Client: I have a nanobody design against an SRPBCC domain-containing protein from Actinomycetota.

The target is: MAGSTGRNNDIISLRIVTQFPAEAARIFSIIGDGGQWPETLDPRILKRNPNSRVIAALADFSRPEFTIEPNTEGCEVTLLHDLIQNDEDRNEYQKLWSAWFKTINKRVTV

The starting nanobody is: QVQLQESGGGLVQAGGSLRLSCAASGSISSDDYAGWYRQAPGKQREFVAISRKDRTRYAGSVKGRFTISRDNAKNTVYLQMNSLEPEDTAVYYCNVWKNENEYWGQGTQVTVSA

How does it sit?

Consultant: The structures are computed, and each verdict on binding is a prediction from a modelled interface, with nothing measured. Numbering runs sequentially along each chain and follows no antibody scheme.

The nanobody lies across several target strands and neighbouring loops. In CDR1, Tyr33 rests against the target's Arg44, Leu46, Ala57 and Phe61, and Asp31 makes a backbone hydrogen bond to Arg44. CDR2 gathers Ile50, Arg52, Arg55 and Arg57 around target Phe61. In CDR3, Trp97 covers target Leu46 and Lys47, while Glu100 forms a salt bridge with target Arg48. From the framework, Phe47 meets target Leu83, and Glu46 and Ser61 hydrogen-bond to target Asn9.

Each variant is compared with the template it is made from, meaning the best design so far.

Client: Does R52H, in CDR2, favour binding or disfavour it?

Consultant: It is predicted to favour it, so this variant becomes the template. Arg52 touches target Phe61 and Arg44, placing two positive charges close together. His52 keeps the Phe61 contact and hydrogen-bonds to Arg44, probably turning repulsion into attraction. The framework also trades its hydrogen bonds to target Asn9 for one from the Gly60 backbone to target Asp10.

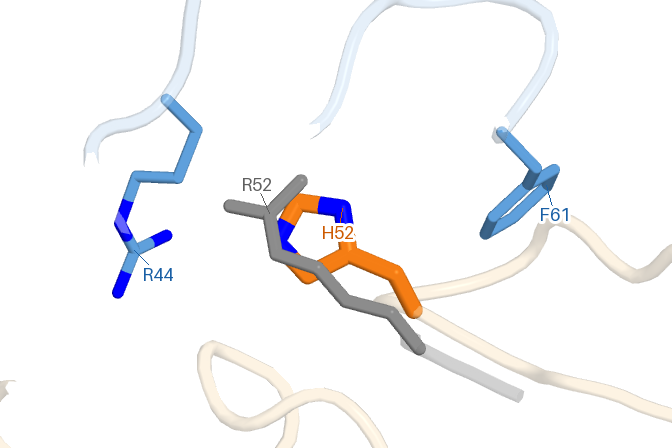
R52H beside target Arg44 and Phe61, with the old side chain in gray, the new one in orange and target residues in blue. The close-ups each come from a single predicted structure, whose polar contacts are dashed; the text goes by what most predictions agree on, which may be fewer bonds.

Client: Tell me if W97D, in CDR3, compromises binding.

Consultant: Yes, predicted binding is badly compromised. Trp97 spreads its ring over target Leu46, Lys47 and Ile55, whereas the Asp97 variant cannot be placed reliably. A small charged group is presumably a poor cover for that largely nonpolar patch.

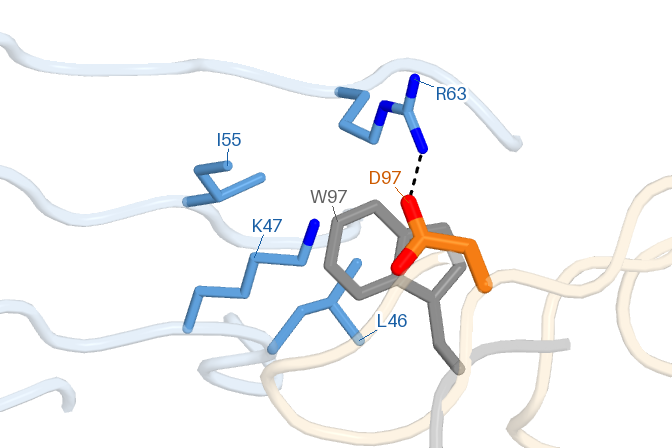
W97D with target Leu46, Lys47, Ile55 and Arg63.

Client: If we make H52F, do we lose affinity?

Consultant: Yes, predicted affinity falls. Phe52 lies against both Arg44 and Phe61 of the target, so a ring still fits. It cannot make histidine's hydrogen bond to Arg44, though, which is the likely cost.

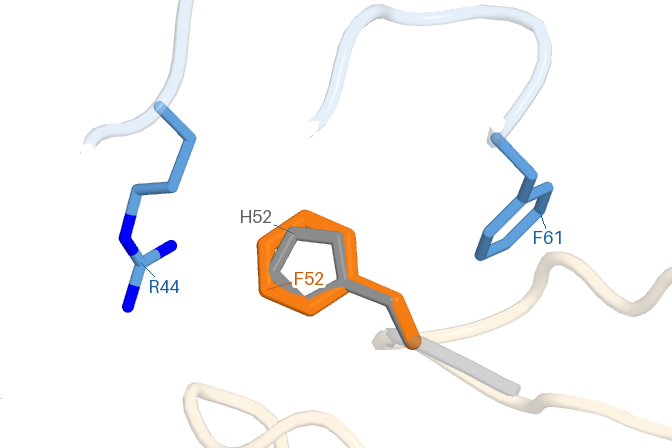
H52F next to target Arg44 and Phe61.

Client: Is H52I likely to be harmful to binding?

Consultant: Yes, it is expected to be very harmful. The modelled complex becomes too uncertain to read new contacts from. Isoleucine offers neither a hydrogen bond for target Arg44 nor a flat face for Phe61, which may be why it fares worse than phenylalanine. His52 stays.

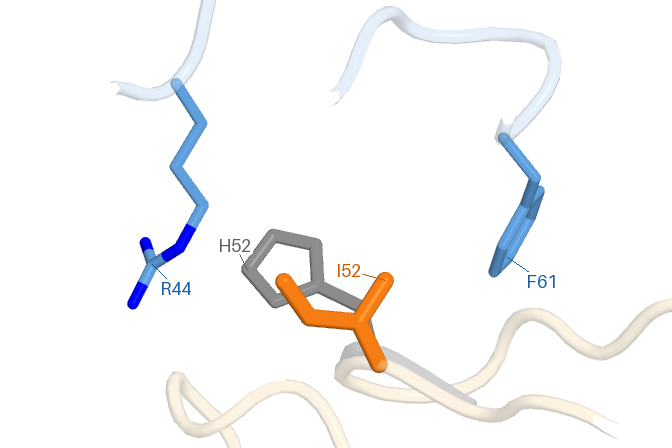
H52I with target Arg44 and Phe61.

Client: In what direction, if any, would R55V in CDR2 move binding to the target?

Consultant: Sharply downward, by prediction. In the template, Arg55 leans on target Phe61 and hydrogen-bonds to the backbone of target Ala59. With valine, no dependable arrangement emerges. Its short side chain cannot form that bond and may not reach the ring.

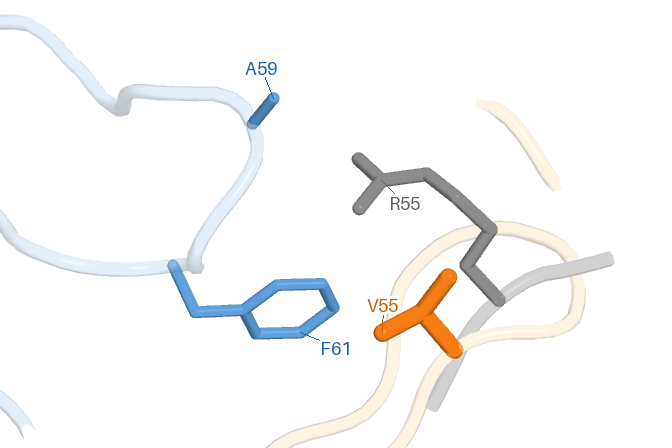
R55V near target Ala59 and Phe61.

Client: Does E100Q, in CDR3, favour binding or disfavour it?

Consultant: It disfavours it in the model. Gln100 retains glutamate's contacts with target Leu46 and Lys47 and its hydrogen bond to the Arg48 backbone, and even adds a backbone hydrogen bond to Lys47. The salt bridge with Arg48 disappears, however. Since the two side chains are nearly the same shape, charge probably makes the difference.

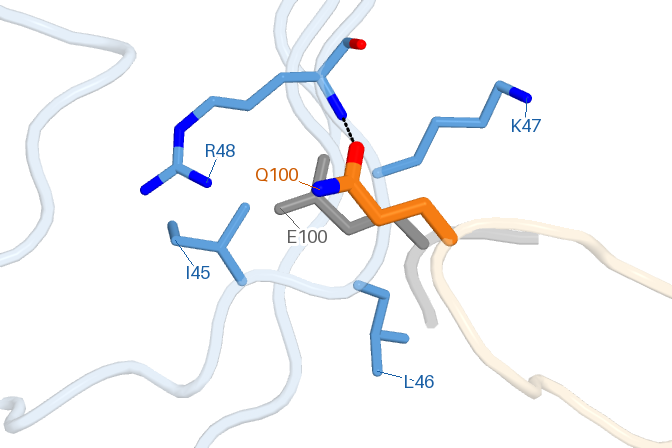
E100Q alongside target Ile45, Leu46, Lys47 and Arg48.

Client: Tell me if D31G, in CDR1, compromises binding.

Consultant: Yes, computed binding is weaker. Asp31 hydrogen-bonds through its backbone to target Arg44, while Gly31 holds no lasting contact. The binder's Gly60 also loses target Asp10, and its Trp97 loses target Ile55. Glycine has the same backbone atoms, so the cause may be a looser loop or the loss of negative charge near Arg44.

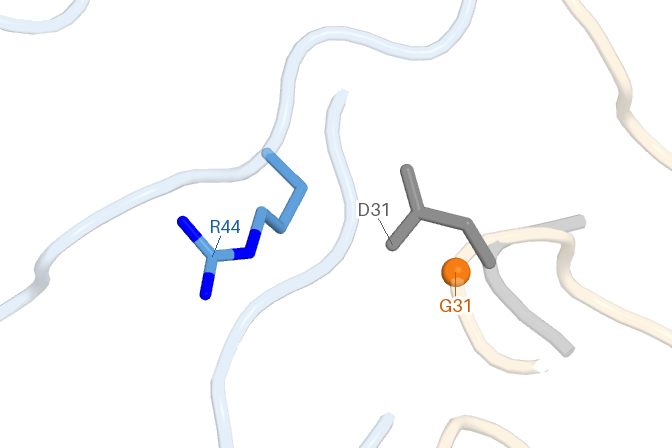
D31G beside target Arg44.

Client: If we make E100W, do we lose affinity?

Consultant: Yes, predicted affinity falls steeply. The variant finds no convincing position on the target. Tryptophan gives up glutamate's salt bridge to target Arg48, and its bulk may be hard to fit beside Leu46 and Lys47.

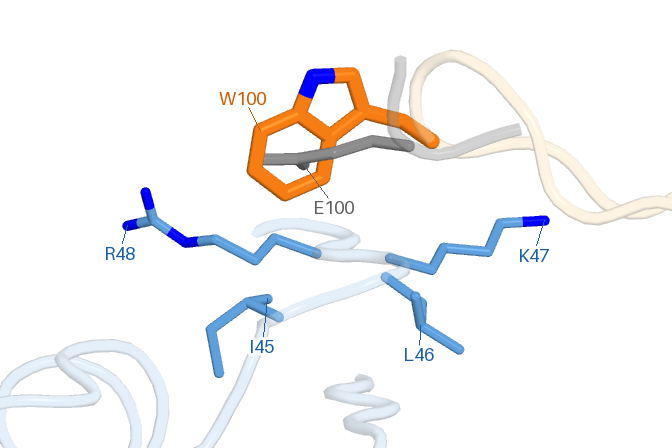
E100W with target Ile45, Leu46, Lys47 and Arg48.

Client: Is R55I likely to be harmful to binding?

Consultant: Yes, the prediction is severe harm. As with valine, the placement is unreliable. Isoleucine cannot replace arginine's hydrogen bond to target Ala59, and it too branches right beside the backbone, which may prevent a good approach to target Phe61.

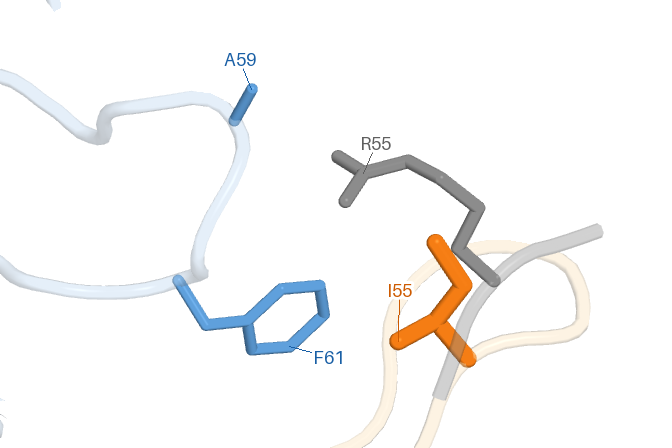
R55I near target Ala59 and Phe61.

Client: In what direction, if any, would Y33K in CDR1 move binding?

Consultant: Far downward, according to the model. Tyr33 touches target Arg44, Leu46, Ala57 and Phe61, while the lysine variant yields no trustworthy contacts. The mutation removes the ring and would also bring a positive charge near Arg44, where repulsion is plausible.

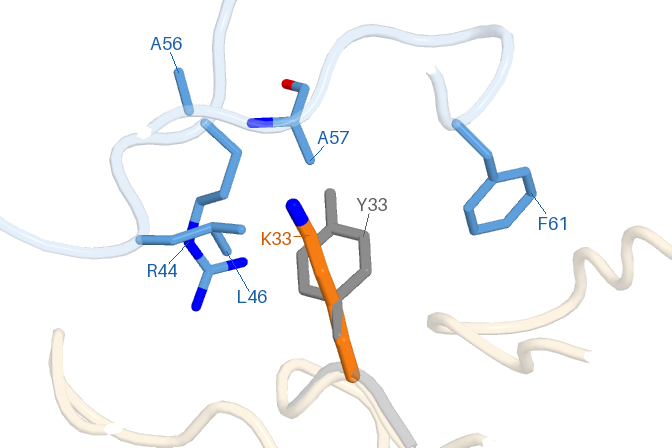
Y33K laid onto the template's pose, with target Arg44, Leu46, Ala57 and Phe61.

Client: Does R55L favour binding or disfavour it?

Consultant: It is predicted to disfavour it, though less than valine or isoleucine. Leu55 still reaches target Phe61 but lacks the hydrogen bond to Ala59. Leucine branches farther from the backbone, which may explain the milder loss.

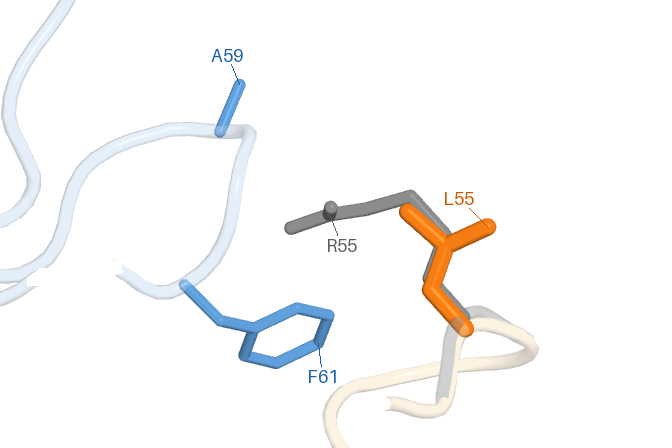
R55L with target Ala59 and Phe61.

Client: Tell me if E100A compromises binding.

Consultant: Yes, modelled binding suffers greatly, and it is unclear where the variant would sit. Alanine has neither the charge to pair with target Arg48 nor the length to lie along Leu46 and Lys47. Taken with glutamine and tryptophan, this suggests that both charge and shape matter here.

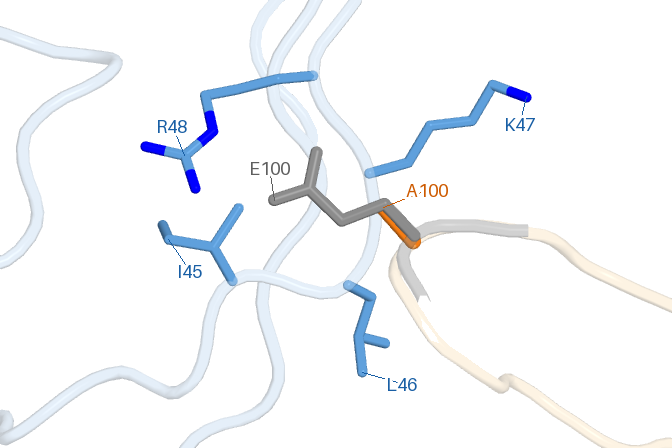
E100A laid onto the template's pose, with target Ile45, Leu46, Lys47 and Arg48.

Client: If we make R57Y, in CDR2, do we lose affinity?

Consultant: Yes, a large loss is expected. Arg57 hydrogen-bonds to the backbones of target Asp60 and Leu83 and lies against Phe61 and Gln85, linking separate loops. The tyrosine variant has no well-defined binding mode. A rigid ring with a single hydroxyl probably cannot bridge those loops as arginine does.

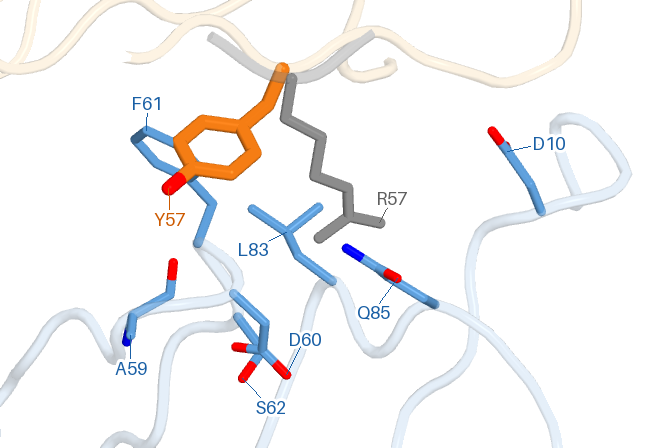
R57Y laid onto the template's pose, with target residues including Asp60, Phe61, Leu83 and Gln85.

Client: Is Y33D likely to be harmful to binding?

Consultant: No, it is predicted to be beneficial, and the template now carries R52H and Y33D. Asp33 exchanges tyrosine's broad packing for a salt bridge with target Arg44. Elsewhere, His52 settles against Arg44, and Glu100 gains a backbone hydrogen bond to target Lys47 as Trp97 loses touch with that lysine. Pairing with Arg44 seems worth more than the ring, which also fits the poor result for Y33K.

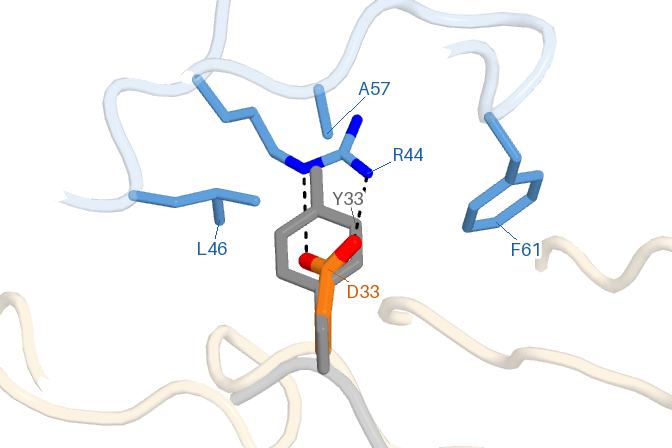
Y33D among target Arg44, Leu46, Ala57 and Phe61.

Client: In what direction, if any, would D33N move binding?

Consultant: Steeply downward, in the prediction. Asn33 makes a hydrogen bond to target Arg44 in place of the salt bridge, and the nanobody shifts. Its Asp31 gains a backbone hydrogen bond to Arg44, its Arg57 meets target Leu83 and its Ser61 meets target Arg7, but these do not compensate. Asparagine is about the size of aspartate, so the negative charge appears to be what counts.

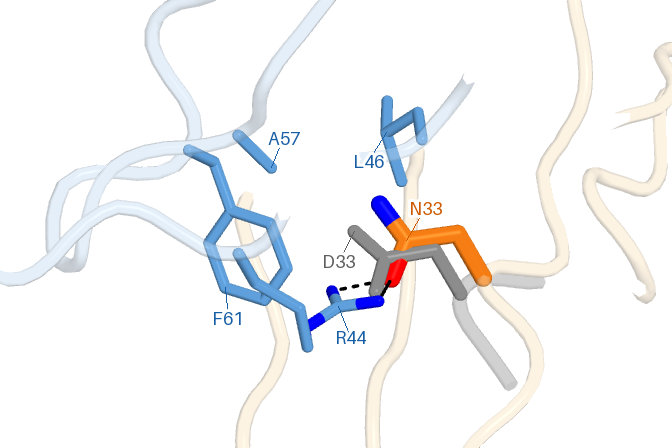
D33N with target Arg44, Leu46, Ala57 and Phe61.

Client: Does R55F favour binding or disfavour it?

Consultant: It disfavours it, as computed. Arg55 and Phe55 both rest on target Phe61, and the variant adds a contact between Trp97 and target Arg63, so the contacts do not explain the drop. Arg55 lacks its hydrogen bond to target Ala59 in this template, so that bond cannot be arginine's whole advantage.

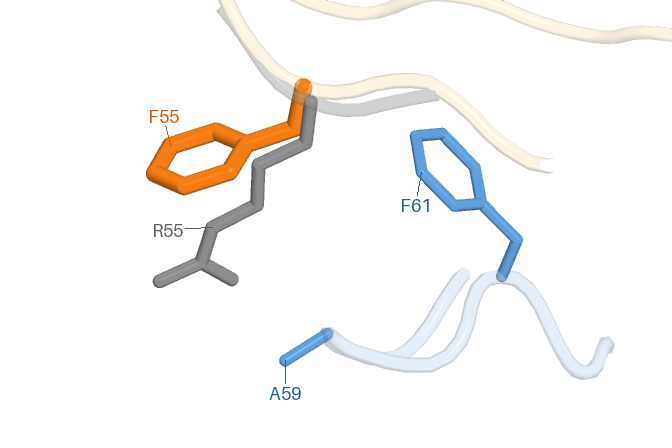
R55F beside target Ala59 and Phe61.

Client: Tell me if I50L, in CDR2, compromises binding.

Consultant: It doesn't; it strengthens predicted binding, and the mutation joins the template. Leu50 contacts target Phe61, as Ile50 does. The visible gains lie elsewhere, with Asp33 now touching target Leu46 and Trp97 recovering target Lys47. Moving the side chain's branch point may let the surrounding interface seat more closely.

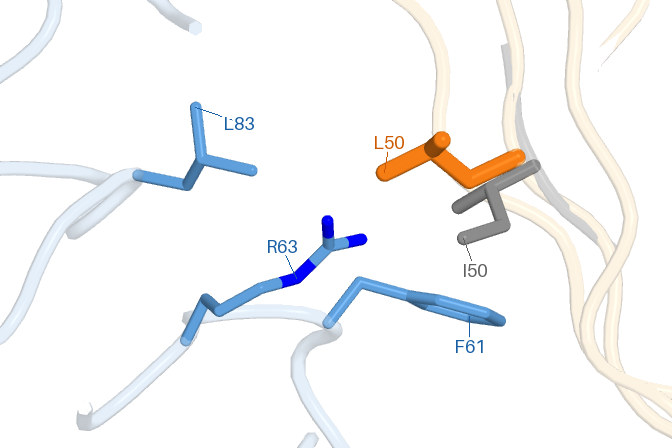
I50L with target Phe61, Arg63 and Leu83.

Client: If we make S51N, also in CDR2, do we lose affinity?

Consultant: No, predicted affinity is about the same, so the template keeps Ser51. Serine and asparagine both only graze target Phe61, which probably leaves little to gain or lose from this swap.

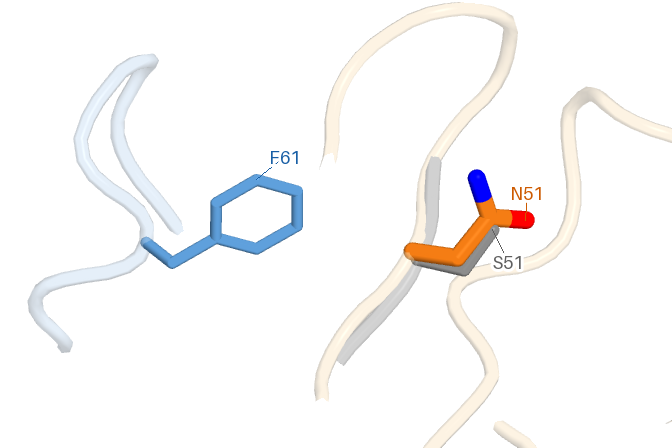
S51N near target Phe61.

Client: Which design comes out best overall?

Consultant: The one carrying Y33D, I50L and R52H. It is predicted to bind far better than the starting design, and its interface is modelled with confidence.

Its sequence is: QVQLQESGGGLVQAGGSLRLSCAASGSISSDDDAGWYRQAPGKQREFVALSHKDRTRYAGSVKGRFTISRDNAKNTVYLQMNSLEPEDTAVYYCNVWKNENEYWGQGTQVTVSA

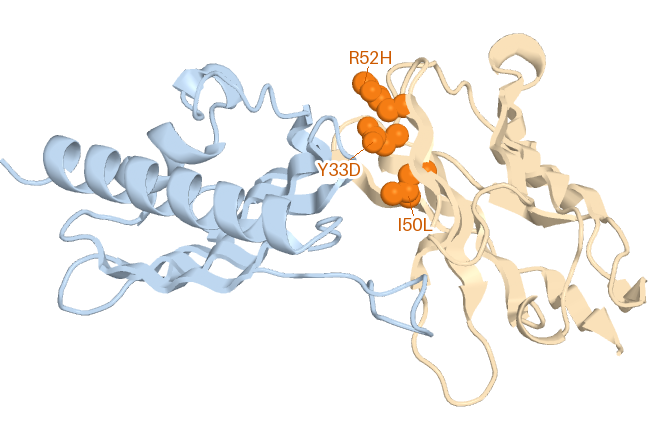
The whole final complex, with the target in pale blue, the binder in pale orange and the side chains changed by Y33D, I50L and R52H as orange spheres.

Client: What does this target want from a binder?

Consultant: The predictions favour acidic partners for its arginines: binder Asp33 for target Arg44, and binder Glu100 for target Arg48. Even the matching amides do worse. At binder position 52, they favour histidine, which can hydrogen-bond to Arg44 while touching target Phe61.

Around Phe61, they prefer leucine to isoleucine at binder position 50, and arginines at 55 and 57, with Arg57 bonding to the target's backbone. The broad ring of Trp97 suits target Leu46 and Lys47, although aspartate is its only comparison.

They argue against positive charge at binder positions 33 and 52, purely hydrophobic replacements at 52, 55 and 100, tyrosine at 57 and glycine at 31. Charge is best judged position by position, since Arg55 ends up near target Arg44 and still comes out ahead of every replacement tried.